# A nanobody at the helical face of a SKP1-like protein

The target is a eukaryotic SKP1-like protein, from a family known as adaptors in ubiquitin ligases. Its site is a largely helical, hydrophobic surface with charged and polar residues alongside.

Target sequence: MAASTSATKVKLKSSDDEMFEVDEAVAHESQTIKNMIEDTGVDAPIPLPNVSSKILAKVIEYCRYHVDAAKTTDDKPAVGEEDVKTWDAEFVKVEQSVLFDLILAANYLNIKNLLDLTCQTVADMIKGKTPEEIRKTFNIKNDFTPEEEEDVRRENQWAFE

Starting nanobody: QVQLQESGGGLVQAGGSLRLSCAASGNLTFAIFMGWYRQAPGKEREFVAGIMLNRGADYADSVKGRFTISRDNAKNTVYLQMNSLKPEDTAVYYCAVLDIRRDPPSRLYLYWGQGTQVTVSS

A model of the two together, with the target as the first chain:
């Protein structure tokens, strides 16, 4: 057991200028941040101009959990695979706007497991649905004018021949 | 404004193959989903195949094993490779794109193509 409880800290600055301090292991869950650390070190805060503090807090929560869950004792992970799946399922029970922001943040930060989780959540919501049902599921307002909608509908109806 | 352009449809003999393409023009922010739907005469539009950004592909049971969806994110293009075609595959094929936007007024946009005819003769 290491005698020191301190780990190297990485400072992250959100788009709204809030500062977050995380263990380097947690920061390494982001390939983007890991590359920046390897290039420039940890002395200065790493700015994240496309991630708000609200979303960054959620990203850090996800990454910290997964770092802790993956810690091994006697070559076994600390948290079982089914418990991780349960935690992930609860983590994505968020408002849709938060879910979309997490997707964009996970892509920007190159956090593959978070991107996979959040994209799968959307995939489950749209599986097997028509475009009309997808619009209802996400409360998507119509992007076409009434004339454009009629044109699209008319072109589709010729397929009944 | 984003527009979808399908291509690659046509007439083919049963057992043959076609490859459909759908290219999105305009400014997509984050095309999380691209998919193919089809509508045969007298039938409702049905899901054929869909692919998520992270390569999570899904298929209707009727085409599984015969059709393969893929996407080229750099070109905002989705493809449908259709092998072992059957007369029952005859339909107008439509692509759809679900795009996540950063800013209001809407966080999601669903774009829909005009369709391409696929006819499989016996």
């Amino acid at each position: 057991m290491a005698a020191s409880t301190s780990a190297t800290k990485v400072k992250l600055k959100s788009s709204d200028d809030e500062m977050f301090e995380v263990d380097e292991a947690v920061a390494h869950e982001s390939q983007t941040i890991k590359n920046m650390i390897e290039d420039t070190g940890v002395d200065a805060p790493i700015p994240l101009p496309n991630v708000s503090s609200k979303i960054l807090a959620k990203v850090i929560e996800y990454c910290r959990y997964h770092v802790d869950a993956a810690k091994t004792t006697d070559d076994k992970p600390a948290v079982g695979e089914e418990d991780v799946k349960t935690w992930d399922a609860e983590f994505v029970k968020v408002e849709q706007s938060v879910l979309f922001d997490l997707i964009l943040a996970a892509n920007y930060l190159n956090i593959k497991n978070l991107l996979d989780l959040t994209c799968q959540t959307v995939a489950d919501m749209i599986k097997g649905k028509t475009p009309e049902e997808i619009r209802k599921t996400f409360n998507i307002k119509n992007d076409f004018t009434p004339e454009e909608e009629e044109d699209v509908r008319r072109e589709n109806q010729w397929a009944f021949e | 404004q984003v527009q979808l352009q399908e291509s690659g449809g046509g007439l083919v003999q049963a057992g043959g193959s076609l490859r459909l393409s759908c290219a999105a023009s305009g400014n997509l922010t984050f095309a999380i989903f691209m998919g193919w739907y089809r509508q045969a005469p007298g039938k409702e539009r049905e899901f054929v195949a869909g692919i998520m950004l992270n390569r999570g592909a899904d298929y209707a049971d009727s085409v599984k094993g015969r059709f393969t969806i893929s996407r080229d994110n750099a070109k905002n293009t989705v493809y449908l490779q259709m092998n072992s075609l059957k007369p029952e595959d005859t339909a107008v094929y439509y692509c759809a794109v679900l795009d996540i936007r950063r800013d209001p007024p809407s966080r999601l946009y669903l774009y829909w193509g005009q369709g391409t005819q696929v006819t499989v003769s016996s």

Numbering is sequential along each chain and follows no antibody scheme. At the outset, the nanobody's first binding loop, CDR1, rests on target residues including Ile103, Cys119 and Val122. CDR2 reaches the target's Asp116 and Ala123, CDR3 covers its Phe100, Leu104 and Phe138, and the framework meets its Pro131. All structures and binding effects described here are computed, and however reasonable they seem, none has been measured.

## 1. Ile32→Trp

The CDR1 mutation Ile32→Trp scores far below the parent sequence, the best design so far, which here is the starting nanobody. Isoleucine lies against the target's Ile103, Cys119 and Val122. Tryptophan keeps Cys119 and Val122 but loses Ile103, and as the binder shifts, its Met52 leaves target Val122. The indole is probably too bulky for this space.

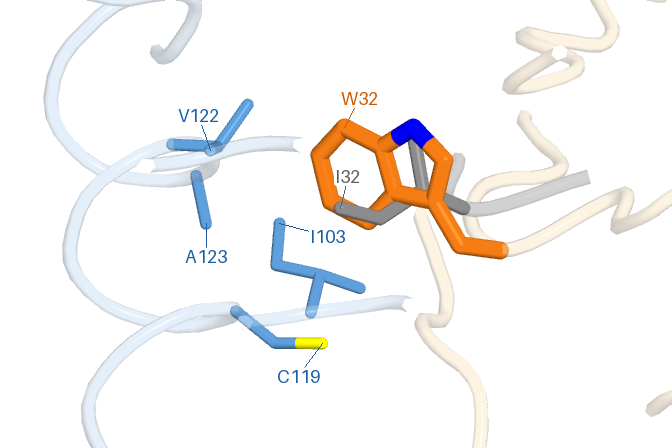
Ile32→Trp, with the old side chain in gray, the new one in orange, and target Ile103, Cys119, Val122 and Ala123 in blue. In every panel, a dashed line is a polar contact in that particular model; the text counts only contacts that most of the models share.

## 2. Ile32→Lys

With Ile32→Lys, computed binding goes down. Of isoleucine's target partners, lysine retains only Cys119, and the binder moves, again parting its Met52 from target Val122. A charged amine likely gains too little among nonpolar neighbors to repay the cost of leaving water.

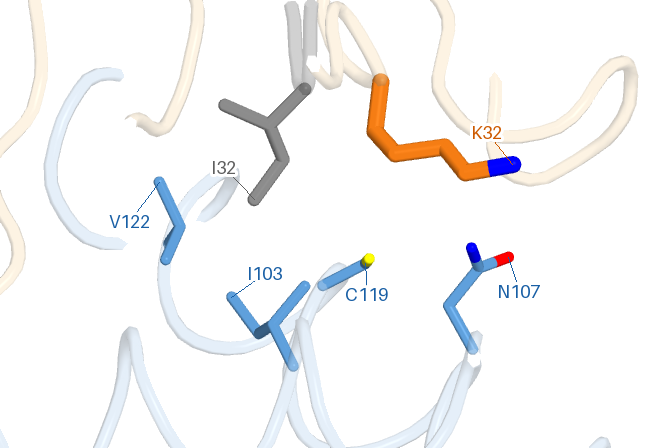
Ile32→Lys beside target Ile103, Asn107, Cys119 and Val122.

## 3. Ile32→Leu

Ile32→Leu scores about level with the parent sequence and is not adopted. Leucine holds target Ile103 and Val122 while giving up Cys119, and in the adjusted pose binder Arg107 forms a hydrogen bond with target Ser97. Different branching appears acceptable when size and aliphatic character are preserved.

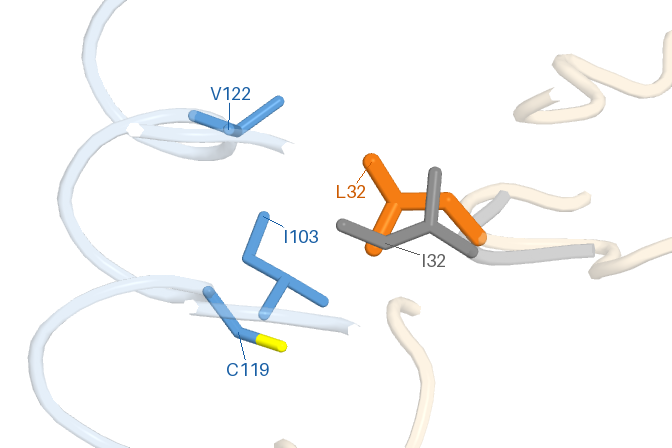
Ile32→Leu with target Ile103, Cys119 and Val122.

## 4. Ile32→Asn

The modelled interaction gets weaker with Ile32→Asn. Asparagine only grazes target Ile103 and no longer meets Cys119 or Val122. The binder repositions, and its framework Tyr37 loses a hydrogen bond to the backbone of target Lys129. Since asparagine resembles leucine in outline, its polarity is the likelier problem.

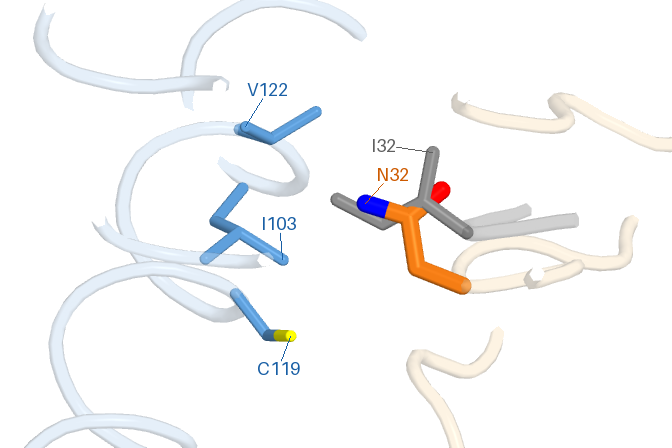
Ile32→Asn near target Ile103, Cys119 and Val122.

## 5. Ile32→His

Ile32→His is computed to be strongly unfavorable. Histidine touches target Cys119 and Val122 and even adds a hydrogen bond to the Cys119 backbone. As with tryptophan, however, target Ile103 is lost, the pose changes, and binder Met52 comes off Val122. Flat, rigid rings seem to fit poorly here, and the parent sequence keeps Ile32.

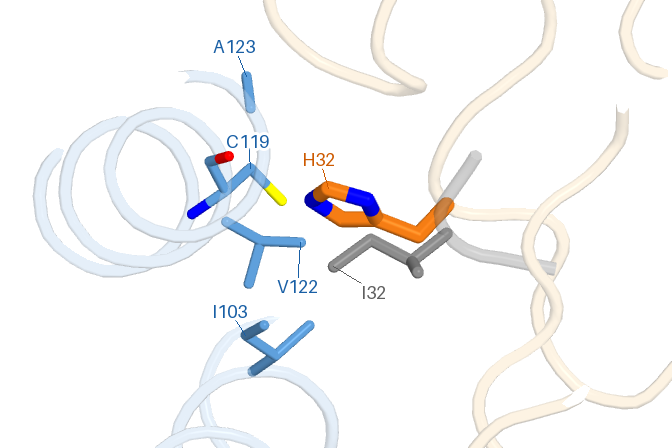
Ile32→His among target Ile103, Cys119, Val122 and Ala123.

## 6. Tyr109→Asp

In CDR3, Tyr109→Asp outperforms the parent sequence in silico and is carried forward. Tyrosine leans on target Asp143, whereas aspartate has no lasting target contact. The binder resettles, bringing its Arg45, Leu98 and Arg102 against target Pro131, Ile126 and Leu104, respectively. Other contacts lapse, including the hydrogen bond from binder Tyr37 to target Lys129. The benefit may come from this rearrangement, since the aspartate's own contacts do not explain it.

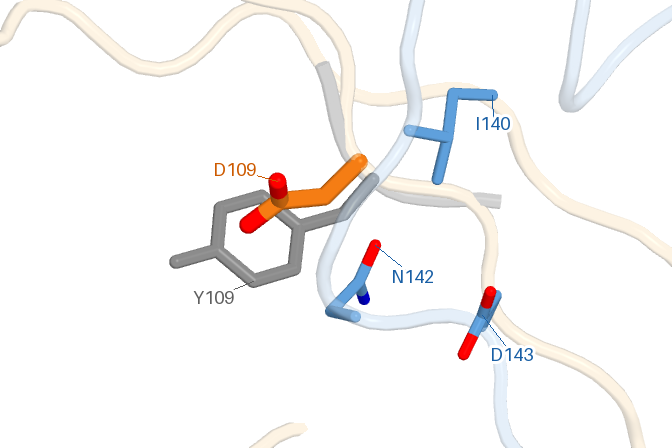
Tyr109→Asp with target Ile140, Asn142 and Asp143.

## 7. Leu108→Ala

Against the new parent sequence, the CDR3 mutation Leu108→Ala leaves computed binding essentially unchanged and is not kept. Alanine still touches the target's Phe100 and Phe138, as leucine does. Nearby, binder Leu98 trades target Ile126 for Phe138, and binder Leu110 moves from target Ile140 to Pro131 and Ile134. Such local repacking may make up for the smaller side chain.

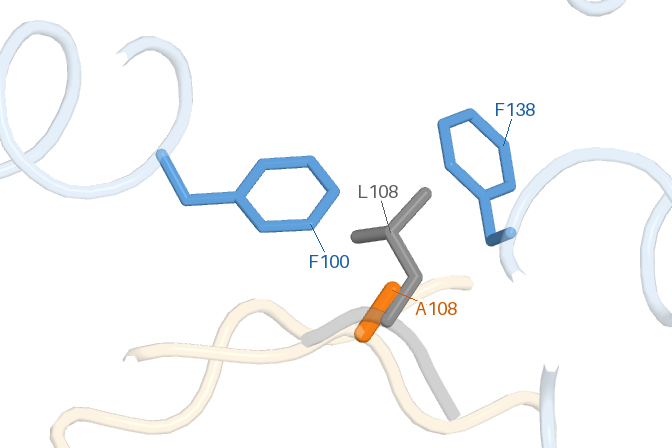
Leu108→Ala beside target Phe100 and Phe138.

## 8. Pro105→Arg

Pro105→Arg, also in CDR3, is computed to be roughly neutral, so proline stays. Proline merely brushes target Ser97, and arginine finds no steady partner, although binder Leu110 gains contact with target Arg135. Neither side chain at position 105 appears to contribute much directly.

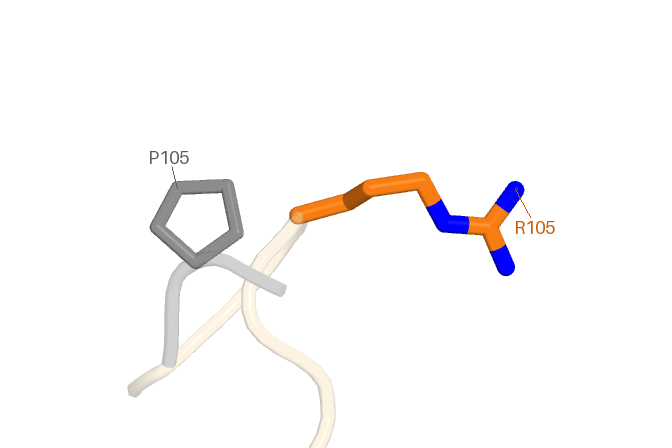
Pro105→Arg, with the old binder laid onto the new pose and no target residue close enough to draw.

## 9. Ser106→Glu

At the next CDR3 position, Ser106→Glu scores below the parent sequence. Serine forms a hydrogen bond with target Asp101, while glutamate puts a negative charge close to that same carboxylate. Binder Arg102 also loses its hold on target Leu104 and the Asn50 backbone. Exchanging a hydrogen bond for repulsion probably accounts for the decline, despite contacts regained by binder Tyr37.

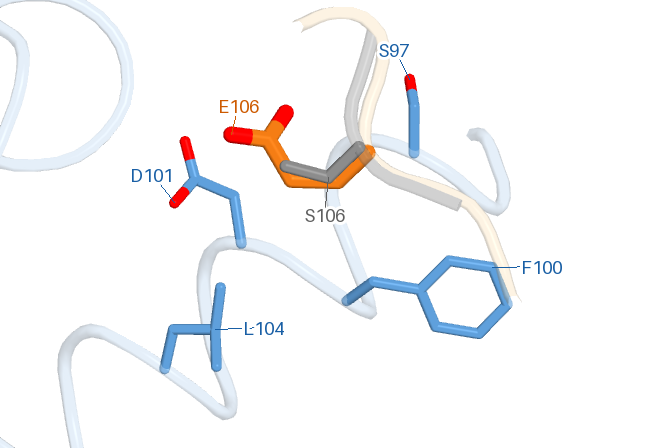
Ser106→Glu near target Ser97, Phe100, Asp101 and Leu104.

## 10. Leu108→Tyr

Computed binding goes down sharply with Leu108→Tyr. Tyrosine stays on target Phe100 but meets Ile140 in place of Phe138. The pose shifts, separating binder Ile32 from target Cys119 and Val122, and binder Leu98 from target Ile126. Given that alanine is tolerated, excess bulk is a plausible cause: a large ring in CDR3 may disturb the seating of CDR1.

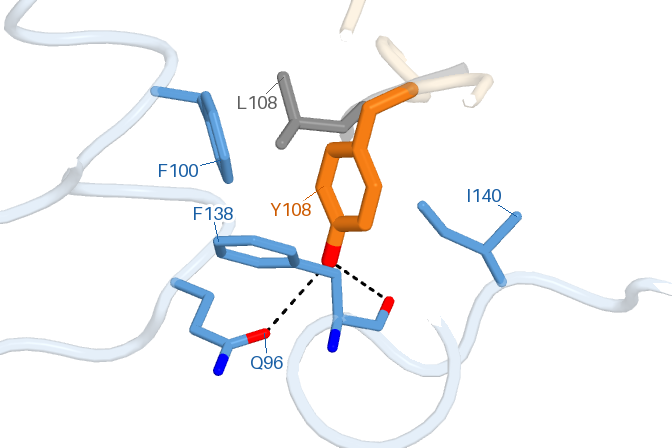
Leu108→Tyr with target Gln96, Phe100, Phe138 and Ile140.

## 11. Pro105→Gly

Pro105→Gly underperforms in silico by a wide margin. Glycine gives up only proline's light touch on target Ser97, but the binder shifts and its Ser106 loses the hydrogen bond to target Asp101. A salt bridge gained between binder Arg107 and Asp101 does not rescue the design. Because arginine can replace this proline, the ring itself seems dispensable, and glycine's unusual backbone freedom may be what unsettles the loop.

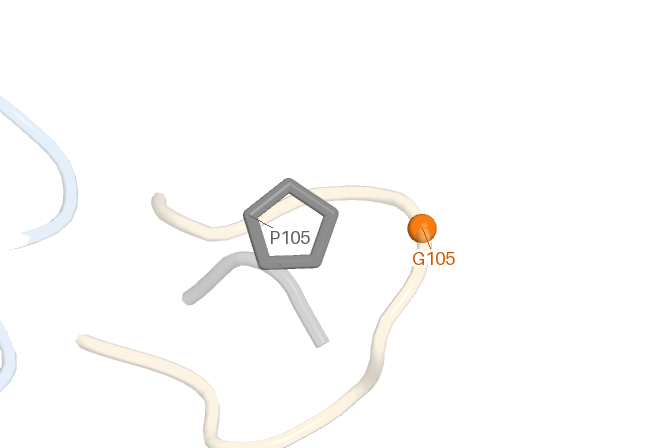
Pro105→Gly, with the old binder overlaid on the new pose and no target residue near enough to show.

## 12. Ile100→Thr

The CDR3 mutation Ile100→Thr makes the modelled interaction weaker. The binder's isoleucine spans the target's Phe100, Ile103 and Leu104, and threonine keeps all but Ile103. With no other contact change apparent, the likely cause is local: a shorter, hydroxyl-bearing side chain covers this nonpolar helix face less well.

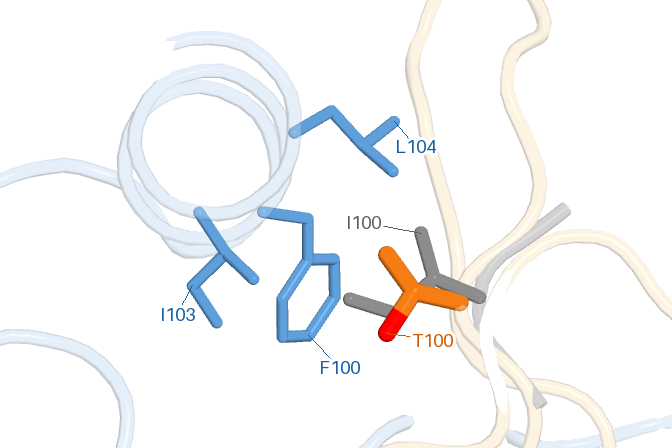
Binder Ile100→Thr against target Phe100, Ile103 and Leu104.

## 13. Leu53→Ile

Leu53→Ile, in CDR2, scores above the parent sequence and joins Asp109 in it. Both isomers make only glancing contact with target Cys119, and elsewhere a hydrogen bond between binder Arg55 and target Gln120 disappears. These contacts do not explain the gain.

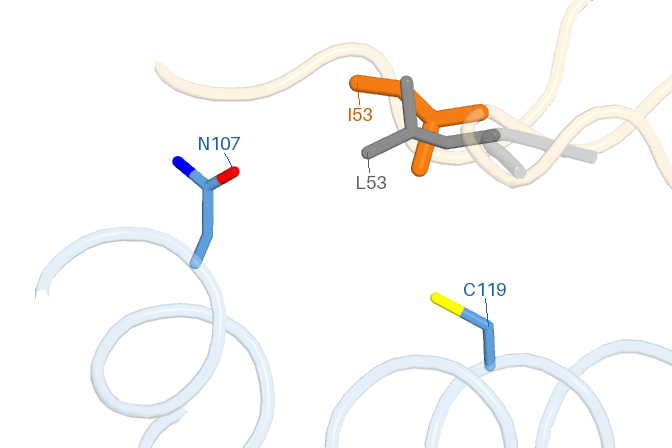
Leu53→Ile near target Asn107 and Cys119.

## 14. Arg102→Lys

With Arg102→Lys in CDR3, the modelled interaction holds about steady, and the parent sequence keeps arginine. Lysine preserves the contact with target Leu104 but lacks arginine's hydrogen bond to the backbone of target Asn50. That bond appears to add little, perhaps because water can substitute for it.

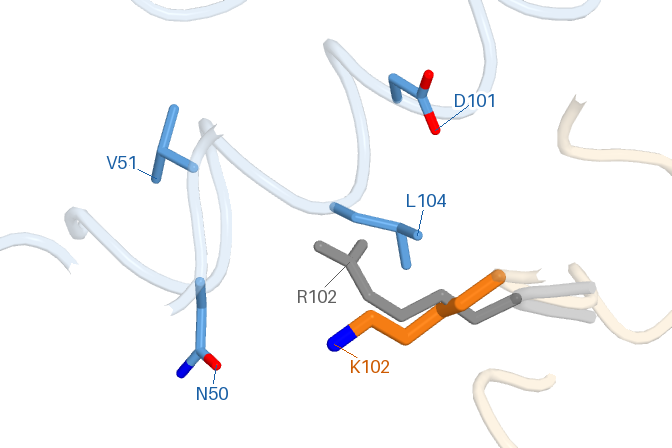
Arg102→Lys with target Asn50, Val51, Asp101 and Leu104.

## 15. Leu108→Glu

Leu108→Glu is computed to be unfavorable, so leucine remains. Glutamate retains target Phe100 but loses Phe138, and in the altered pose binder Ile100 leaves target Ile103. A carboxylate is probably a poor partner for these aromatic rings. Both unfavorable mutations at position 108 lose Phe138, whereas the tolerated alanine keeps it.

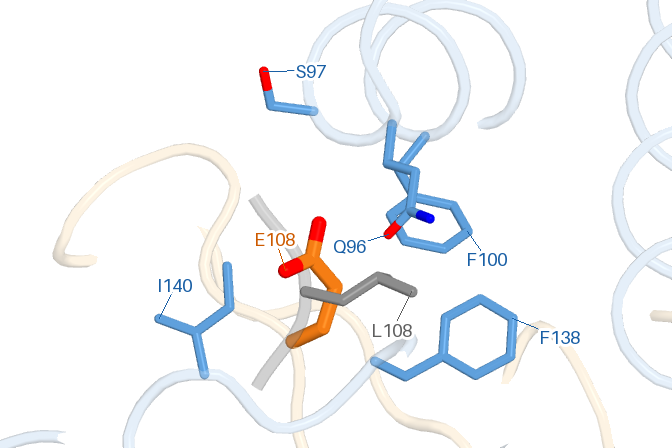
Leu108→Glu among target Gln96, Ser97, Phe100, Phe138 and Ile140.

## What the target asks of a binder

The best design overall combines Tyr109→Asp with Leu53→Ile. It scores far above the starting nanobody, and its interface is predicted with confidence.

Final sequence: QVQLQESGGGLVQAGGSLRLSCAASGNLTFAIFMGWYRQAPGKEREFVAGIMINRGADYADSVKGRFTISRDNAKNTVYLQMNSLKPEDTAVYYCAVLDIRRDPPSRLDLYWGQGTQVTVSS

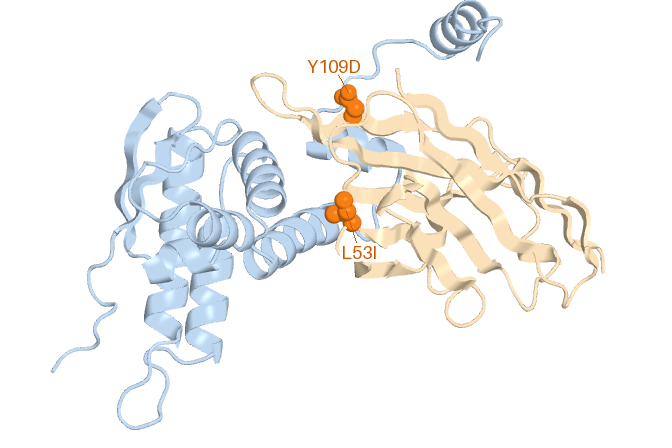
The final complex, with the target in pale blue, the binder in pale orange, and the side chains of mutated Ile53 and Asp109 as orange spheres.

The predictions favor nonpolar side chains of fitting size over the target's helices. Binder position 32 suits isoleucine or leucine against target Ile103 and Val122. Position 100 does better with isoleucine than threonine across target Phe100, Ile103 and Leu104, and position 108 accepts leucine or alanine beside target Phe100 and Phe138. The binder's Phe30, Phe33, Met52 and framework contacts with target Pro131 extend this surface, though no trial tests them.

Among polar contacts, the models favor a hydrogen-bonding serine at binder position 106, facing target Asp101, and allow arginine or lysine at 102. They also prefer the binder's Asp109 and Ile53, although these have little or no direct contact with the target. The choices to avoid, by these predictions, are rings or polar and charged side chains at 32, tyrosine or glutamate at 108, a negative charge at 106, and glycine at 105.